A tyrosine, the only aromatic residue in the site, sits amid a largely helical patch of leucines and polar side chains on the target, a Ner winged helix-turn-helix DNA-binding domain-containing protein from Rhodobacterales. All structures here were modeled, so every effect on binding is a prediction and not a measurement.

Target sequence: MQKEVALRENLKYRLRLLGHSFSSIAAELKINTGAVSNCCSGVIKSKRIQGAIAAKLGEDPAAIWPSRYADHPDQSQHENLQKEVQNNKAPGVP

Starting antibody Fv: VH: QVQLQQPGAEVVKPGASVRLSCKASGYTSTRIVFNWVKQRPGQGLEWIGNIVLFDGDTNHNEKFKSKATLTADTSSSTAYMQLSSLTSDDSAVYYCARLRIIDGTFDYWGQGTTLTVSS VL: DVQMTQSPASLSVSVGETVTITCRASENAYDYVAWYQQKQGKSPQLLVYAASNLEAGVPSRFSGSGSGTQYSLKINSLQSEDFGSYYCQHQQGPSVTFGSGTKLEIK

Here is the predicted structure of the unmutated complex.
């Protein structure tokens, strides 16, 4: 079993203990459940999905996925700013 | 100031049952997962099982599935373990511990209940 | 369940020595390994979580390492308060397993 697949299964268990699921998080984000699962296992990488999972766990996303945040120490500040401007959902626009 | 409170000792006769308790205090949440651990004198730690306070979901070490029944009372934040058909092999210290959900460790432990099964 | 084979079962050592305690997992444990210290007559206390992270308040002379199936707890420059028993633990899903323990005694 790959390390990130093992992490996905562990996250799924920890979320269940807190009354959450990949499907409930997907519903809150208005995405499909497969996207949440694929993000946990590393098939895709999404700061938005990672932030939502980390918020449910009460943890910094960089603590869960250190390799996904290693080169951007200001990323948590950027994510806080994105919470303030939550509705900027423009597909493909940098 | 999370604390897990256990009675210090219980003395029971062979063949009887006993119910051990573990009360969580210093919490405002029902998201507590209680774990029970057995330690015979001079021996190591054995995981018995766990119970999720919120919904009563349980998981057992297969070795203890017929020996231990786990329940919880959400209103008092108390977990219970009933041990049945007691023998001298059941004489041990029984700890309860809280699962730290984020990393799967036991970060708070009760002080343990010493169970003595004696004729 | 992942079985944890802990060694040695006991050590007799002097203050100031360096000790390494090992746990071998029966299959890949994916760093879901913790280490506990238990002093005589007391409850266990968490030392290390996620294989290598030191719990807050634990002295820096303790360190955890390893990956895959092999994990270690190292104690540099033992102090008199470090004598007692040490246990590794694996927990990835609902099931928990402990190593058999290592009793650390003064020589």
């Amino acid at each position: 079993m790959q390390k990130e697949v093992a992490l996905r299964e562990n996250l799924k268990y920890r979320l269940r203990l807190l009354g959450h699921s990949f499907s409930s998080i997907a519903a809150e984000l208005k995405i499909n459940t497969g996207a949440v699962s694929n993000c946990c296992s590393g098939v895709i990488k999404s700061k938005r999905i990672q932030g939502a999972i980390a918020a449910k766990l009460g943890e910094d996303p960089a603590a869960i996925w250190p390799s996904r945040y290693a080169d951007h120490p200001d990323q948590s500040q950027h994510e806080n700013l994105q919470k303030e401007v939550q509705n900027n959902k423009a597909p493909g626009v940098p | 100031q999370v604390q897990l409170q256990q009675p210090g000792a219980e003395v029971v006769k062979p063949g009887a049952s006993v119910r051990l308790s573990c009360k969580a205090s210093g919490y405002t949440s029902t998201r507590i997962v209680f774990n029970w651990v057995k330690q015979r004198p001079g021996q190591g730690l054995e995981w018995i099982g766990n119970i999720v306070l919120f919904d009563g979901d349980t998981n057992h070490n297969e070795k203890f599935k017929s020996k231990a029944t786990l329940t919880a009372d959400t209103s008092s934040s108390t977990a219970y373990m009933q041990l049945s058909s007691l023998t001298s092999d059941d004489s041990a210290v029984y700890y309860c511990a809280r699962l730290r959900i984020i990393d799967g460790t036991f970060d708070y432990w009760g002080q343990g209940t010493t169970l003595t099964v004696s004729s | 369940d992942v079985q944890m084979t802990q060694s040695p079962a006991s050590l007799s050592v002097s203050v100031g020595e360096t000790v390494t305690i090992t746990c071998r997992a029966s299959e890949n444990a994916y760093d879901y390994v913790a280490w506990y210290q238990q002093k005589q007559g007391k409850s266990p206390q968490l030392l290390v979580y996620a294989a290598s992270n030191l719990e807050a308040g634990v002295p820096s002379r303790f360190s955890g390492s390893g990956s895959g199936t092999q994990y270690s707890l190292k104690i540099n420059s033992l102090q008199s308060e470090d004598f007692g028993s040490y246990y590794c633990q694996h927990q990835q899903g609902p099931s928990v397993t402990f190593g058999s323990g290592t009793k650390l005694e003064i020589k």

Numbering runs sequentially along each chain. At the start, that tyrosine, target Y13, lay against light-chain P94. The light chain also covered the target's first residues and N10, while the heavy chain met target R14, L17, L18 and E59. Each mutant was made from, and compared with, the best design so far, called the working design.

## Mutant 1: heavy-chain CDR1 and CDR3

Heavy-chain R31E + I101A was predicted to bind much more weakly. R31 had rested on target L18, and I101 on target R14, L17 and L18, but the mutant could not be placed reliably. Alanine probably left the leucines uncovered, although the charge reversal at 31 may also have mattered.

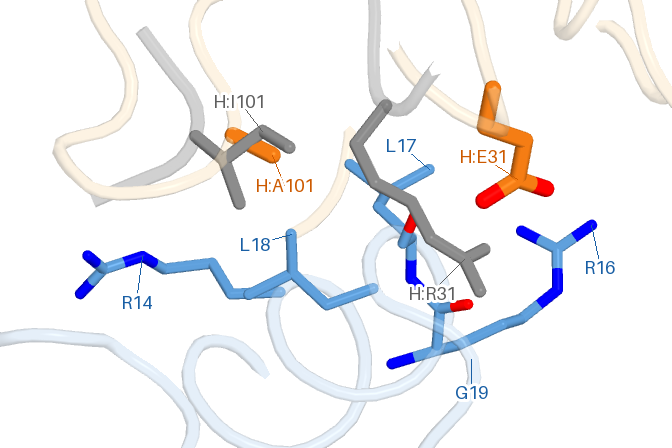
Heavy-chain I101A + R31E near target R14, L17 and L18, with old side chains gray, new ones orange and target residues blue. In every panel, a dashed line is a polar contact in that particular model; the text counts only contacts that most of the models share.

## Mutant 2: heavy-chain CDR1, light-chain CDR3

Heavy-chain R31K + light-chain Q92F was predicted to improve binding. Lysine kept the contact with target L18. Q92 had hydrogen-bonded to target N10 through its backbone, whereas F92 lay across target A6, E9 and N10, plausibly covering more of the helix. Light-chain Q91 and G93 gained hydrogen bonds to N10, and heavy-chain F54 reached target L17. Both substitutions entered the working design.

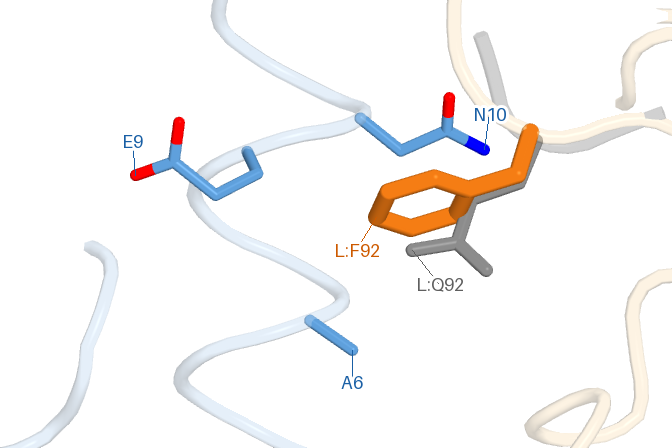
Light-chain Q92F beside target A6, E9 and N10.

## Mutant 3: light-chain CDR3

Predicted binding was weaker with light-chain F92I + P94T. Isoleucine retained target A6 and N10 but missed E9, while threonine met target Y13 as proline had. Heavy-chain F54 also left target L17. Reduced coverage may have outweighed a new salt bridge between heavy-chain D55 and target R16.

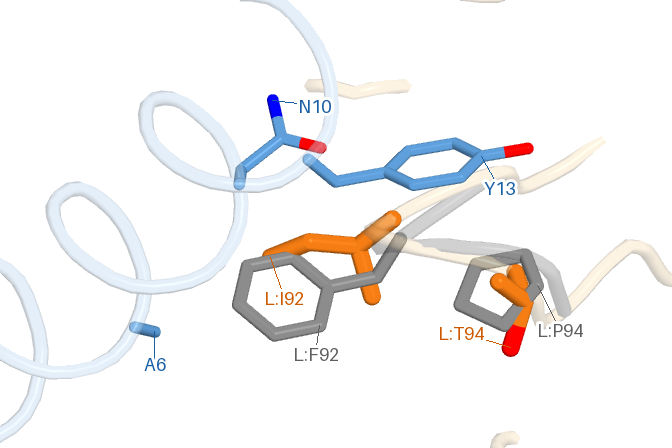
Light-chain F92I + P94T with target A6, N10 and Y13, the old binder overlaid on the new pose.

## Mutant 4: light-chain CDR1 and CDR3

Light-chain Y32L + G93W was a far poorer predicted binder. Position 32 moved from target N10 to L7, and tryptophan met target Y13 and L17 in place of glycine's backbone hydrogen bond to N10. The antibody shifted and light-chain P94 lost Y13, suggesting that the large ring found room only by displacing its neighbors.

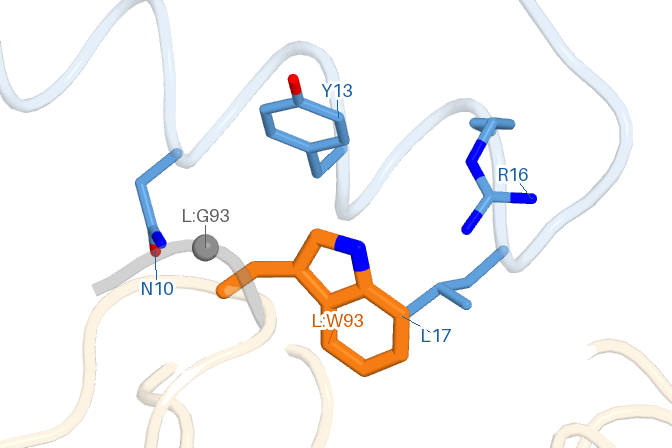
Light-chain G93W with target N10, Y13, R16 and L17, the old binder overlaid on the new pose.

## Mutant 5: heavy-chain CDR2, light-chain CDR3

Heavy-chain D57Y + light-chain S95L was predicted to bind more tightly. D57 had formed a salt bridge with target R16. Tyrosine instead lay against R16 and L17, and heavy-chain D55 took over the bridge, so the loop probably gained nonpolar contact while keeping its charge pairing. Position 95 had no consistent target contact before or after. Both substitutions were carried forward.

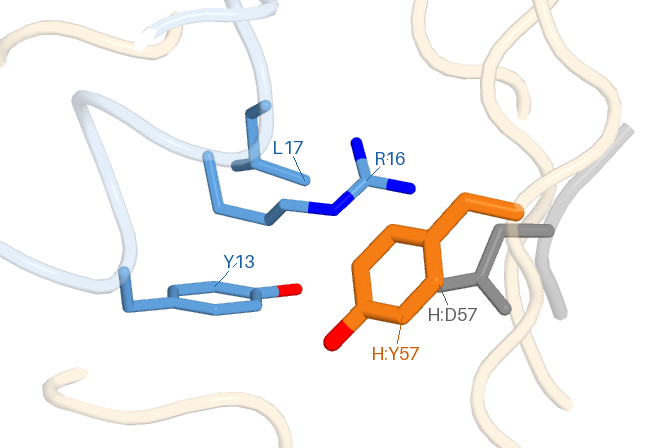
Heavy-chain D57Y beside target Y13, R16 and L17.

## Mutant 6: heavy-chain CDR2 and CDR3

Heavy-chain N50D + D55E + I101V was predicted to impair binding severely. Position 50 lost its hydrogen bond to target Y13, and position 55 its salt bridge to target R16. Valine still reached target R14, L17 and L18, but the pose shifted, and heavy-chain V52 and Y57 left L17. The cost could not be assigned to any one substitution.

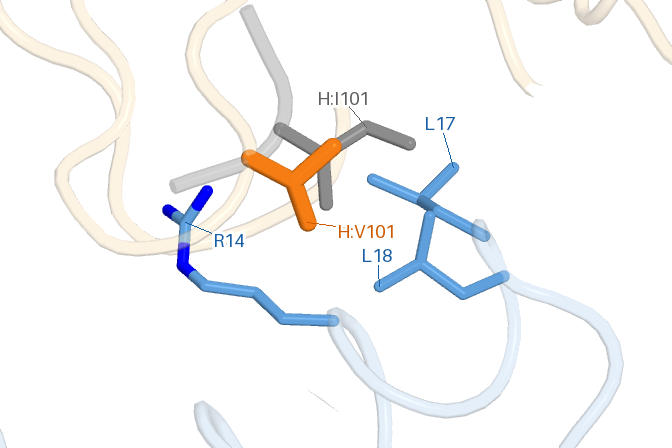
Heavy-chain I101V beside target R14, L17 and L18.

## Mutant 7: both CDR3 loops

Heavy-chain I102K + D103S + light-chain V96Y was predicted to boost binding. Y96 hydrogen-bonded to target Y13, where valine had made no lasting contact. K102 kept the backbone hydrogen bond to target R14 and the contact with E59 but lost target L57, and the pose shifted. Position 103 had no stable contact either way. The new hydrogen bond may have helped, as may a more positive loop near acidic E59. All three joined the working design.

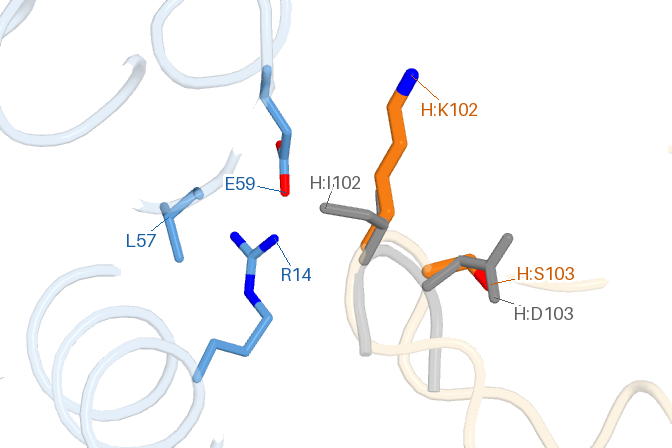
Heavy-chain I102K + D103S near target R14, L57 and E59.

## Mutant 8: heavy-chain CDR2, light-chain CDR3

Heavy-chain F54I + Y57E + light-chain G93I was a poorer predicted binder. Isoleucine lost F54's contacts with target L18 and G19. E57 traded packing on target R16 and L17 for a salt bridge to R16 and a hydrogen bond to Y13. I93 pressed against target N10, Y13 and R14, where glycine had only grazed Y13. Heavy-chain N50 and light-chain Y96 lost their bonds to Y13, so the new contacts apparently displaced useful ones.

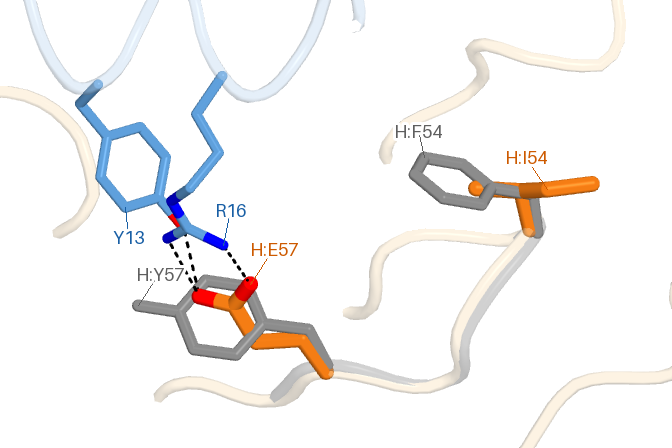
Heavy-chain Y57E + F54I with target Y13 and R16, the old binder overlaid on the new pose.

## Mutant 9: both CDR1 loops

With heavy-chain K31Y + light-chain Y30Q, predicted binding was much weaker. K31 had lain against target L18 and hydrogen-bonded to its backbone, whereas tyrosine only brushed target L17. Y30 had covered target Q2, K3 and A6 and hydrogen-bonded to Q2, and glutamine kept none of this. Loosening both ends of the site probably explained the shifted pose.

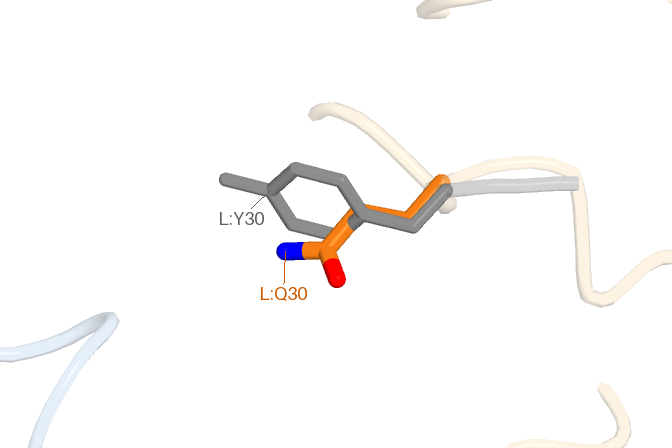
Light-chain Y30Q, the old binder overlaid on the new pose, with no target residue near enough to draw.

## Mutant 10: heavy-chain CDR2

Heavy-chain D55N + Y57D was predicted to diminish binding. Neutral asparagine lost the salt bridge to target R16, and aspartate at 57 neither resumed its earlier bridge nor replaced tyrosine's packing on R16 and L17. Heavy-chain V52 also left L17, so the loop seemed to lose both polar and nonpolar support.

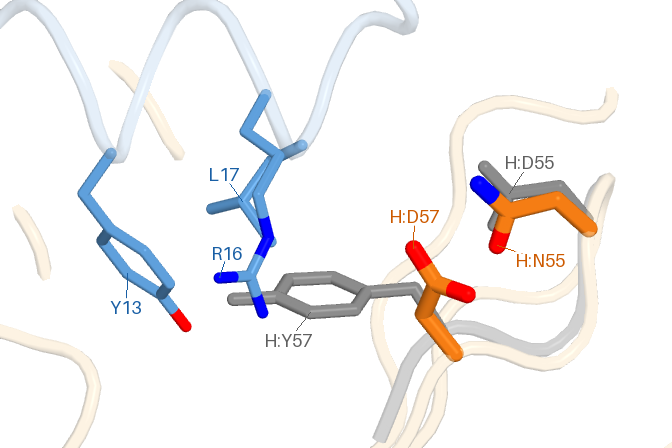
Heavy-chain Y57D + D55N near target Y13, R16 and L17.

## Mutant 11: heavy-chain CDR2

Heavy-chain F54M + Y57W left predicted binding about the same, and the working design stayed. Methionine lost phenylalanine's contacts with target L18 and G19, while tryptophan kept target R16 and L17 and added Y13. A loss and a gain may have canceled, or both may have been minor.

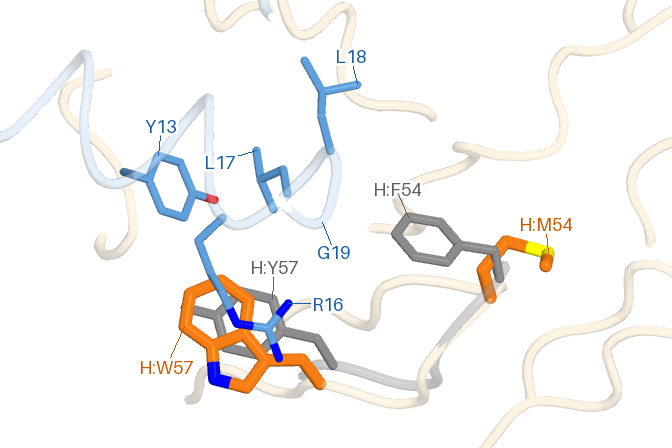
Heavy-chain Y57W + F54M near target Y13, R16, L17, L18 and G19.

## Mutant 12: light-chain CDR1 and CDR3

Light-chain Y30L + P94L was predicted to bind more weakly. L30 kept target K3 and A6 and reached L7, but lost Q2 and had no hydroxyl to hydrogen-bond with. L94 still met target Y13. Light-chain F92 slipped off target E9 and N10, suggesting a looser fit along the helix.

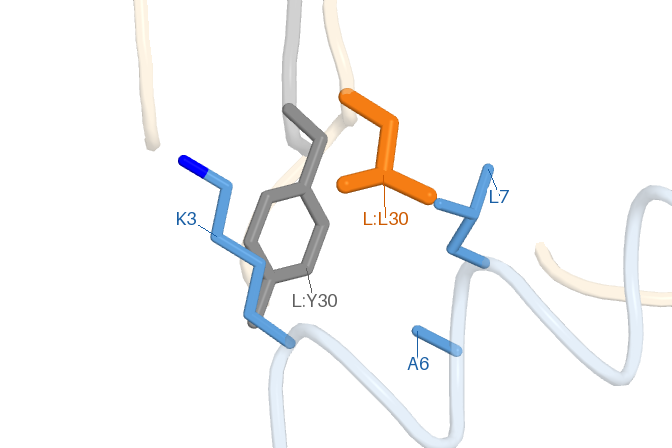
Light-chain Y30L with target K3, A6 and L7, the old binder overlaid on the new pose.

## Mutant 13: light-chain CDR1 and CDR3

Light-chain Y32M + G93S was predicted to diminish binding sharply. Y32 had rested on target N10, and G93 had just skimmed target Y13. No dependable pose emerged, so contacts could not explain the result. The ring at 32, or glycine's small size and backbone freedom, may have been needed.

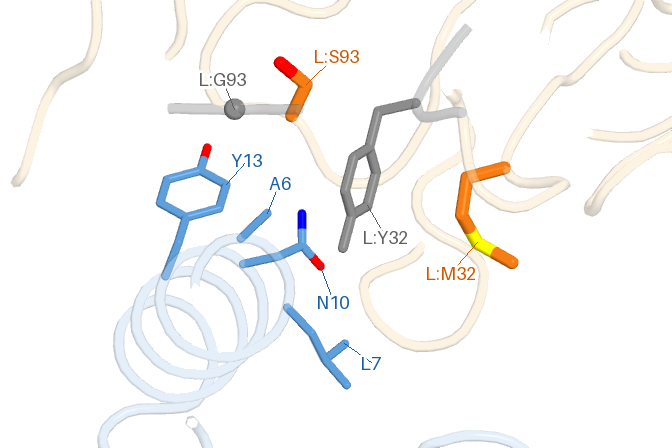
Light-chain G93S + Y32M near target A6, L7, N10 and Y13.

## Mutant 14: both CDR3 loops

Heavy-chain L99R + I101F + light-chain G93L was a much poorer predicted binder. L99 had lightly touched target Y13 and L17, G93 had grazed Y13, and I101 had fitted against target R14, L17 and L18. The mutant's placement was uncertain. Every substitution added bulk, and arginine added charge near a nonpolar patch, so crowding was a plausible cause.

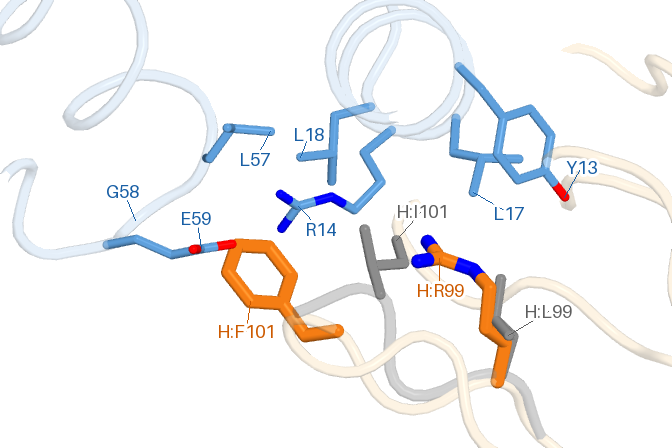
Heavy-chain I101F + L99R overlaid on the earlier pose, near target Y13, R14, L17, L18 and E59.

## Mutant 15: both CDR3 loops

Heavy-chain L99S + light-chain F92M was predicted to impair binding greatly. Serine turned a slight contact with target Y13 into a hydrogen bond, and methionine kept target A6 and E9 but lost N10. The pose shifted, taking heavy-chain V52 and Y57 off target L17 and I101 off target R14. L99 may have supported these neighbors despite touching little itself.

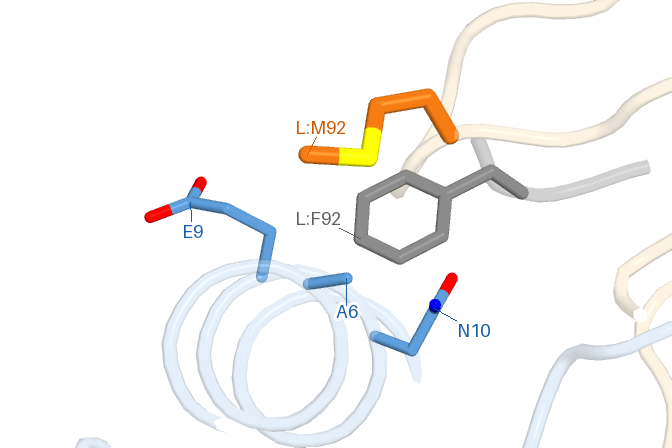
Light-chain F92M with target A6, E9 and N10, the old binder overlaid on the new pose.

## Mutant 16: heavy-chain CDR2

Heavy-chain D55E + N59S gave weaker predicted binding. Glutamate preserved the salt bridge to target R16, and position 59 remained marginal to target Y13. However, heavy-chain F54 left target G19, and light-chain Y96 lost its hydrogen bond to Y13. The longer acid may have nudged the fit, so that keeping the charge was not enough.

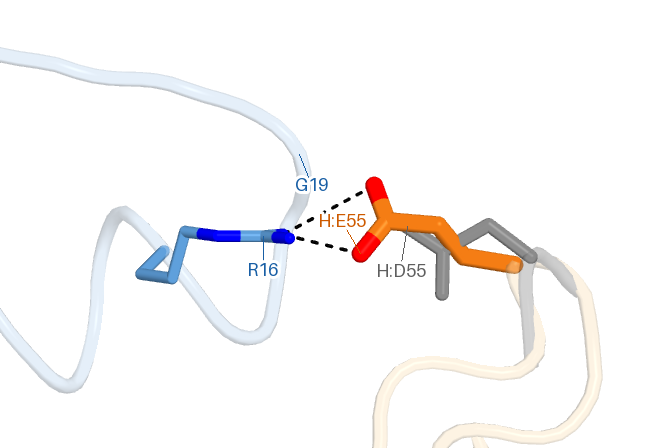
Heavy-chain D55E with target R16 and G19, the old binder overlaid on the new pose.

## Mutant 17: light-chain CDR3

Predicted binding was essentially unchanged by light-chain F92Q + P94Q + Y96D, which was not kept. Q92 held target A6 and exchanged packing on E9 and N10 for a backbone hydrogen bond to N10. Q94 still met target Y13, while D96 lost tyrosine's hydrogen bond to it. Evidently neither ring was indispensable in this combination.

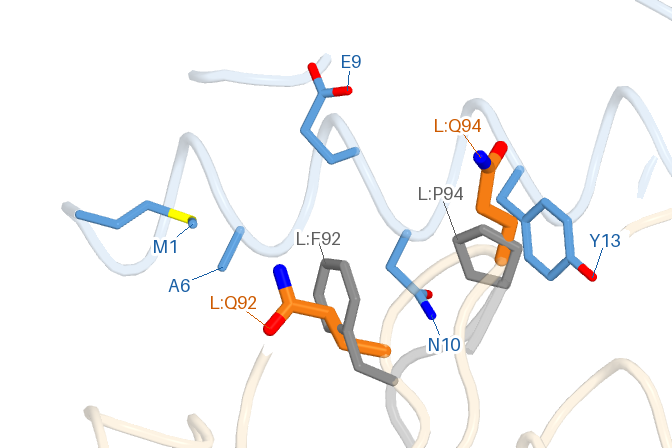
Light-chain F92Q + P94Q near target A6, E9, N10 and Y13.

## Mutant 18: heavy-chain CDR2, light-chain CDR3

Heavy-chain Y57R + light-chain P94D was predicted to bind about as well as the working design and was not adopted. Arginine left target L17 and only skirted R16, and heavy-chain D55 lost its salt bridge. D94 kept target Y13. New hydrogen bonds, from heavy-chain I101 to target R14 and from light-chain Q91 and G93 to target N10, may have compensated.

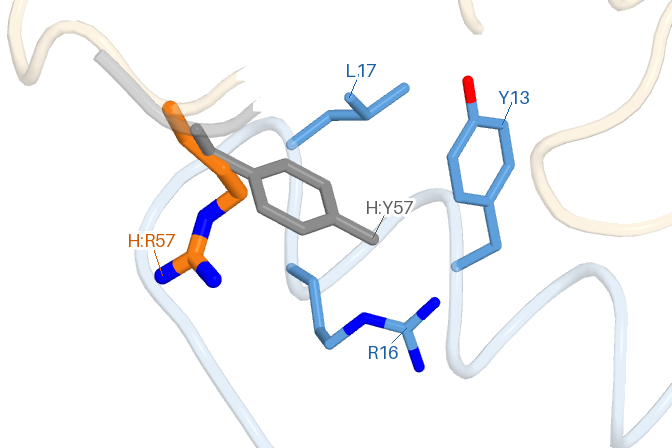
Heavy-chain Y57R beside target Y13, R16 and L17.

## The final design and the target's preferences

Mutant 7 was the best overall, combining heavy-chain R31K + D57Y + I102K + D103S with light-chain Q92F + S95L + V96Y. It was predicted to bind far more tightly than the start, with a confidently modeled interface.

Final sequence: VH: QVQLQQPGAEVVKPGASVRLSCKASGYTSTKIVFNWVKQRPGQGLEWIGNIVLFDGYTNHNEKFKSKATLTADTSSSTAYMQLSSLTSDDSAVYYCARLRIKSGTFDYWGQGTTLTVSS VL: DVQMTQSPASLSVSVGETVTITCRASENAYDYVAWYQQKQGKSPQLLVYAASNLEAGVPSRFSGSGSGTQYSLKINSLQSEDFGSYYCQHQFGPLYTFGSGTKLEIK

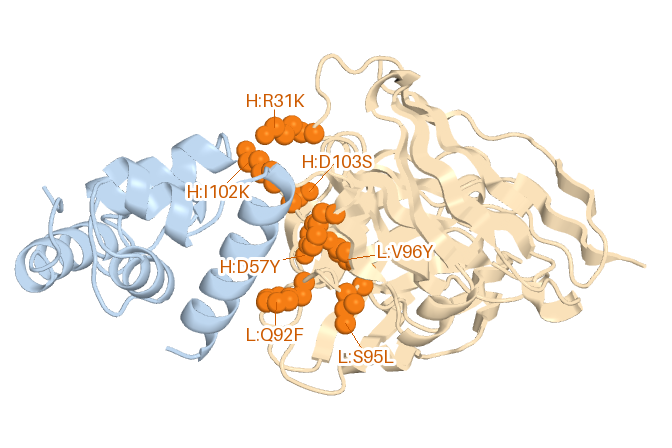
The final complex, with the target pale blue, the binder pale orange and side chains that differ from the start as orange spheres.

The predictions favored nonpolar cover over target L17 and L18, supplied by heavy-chain V33, V52, F54 and I101, with lysine at heavy-chain 31 bonding to the L18 backbone. Target R16 was best served by aspartate at heavy-chain 55 and an aromatic ring at 57, while heavy-chain K102 met target R14 and E59.

Along the start of the helix, the models favored light-chain Y30, Y32 and F92 against target Q2 through N10, with light-chain D31 pairing with target K3. Target Y13 took hydrogen bonds from heavy-chain N50 and light-chain Y96, although the latter was replaceable, and it met varied side chains at light-chain 94.

The predictions argued against replacing heavy-chain D55, L99 or I101, or light-chain Y30, Y32 or G93. These were only ever changed alongside other positions, so individual blame remained uncertain. Above all, they disfavored gaining a local contact at the cost of moving the antibody off its existing ones.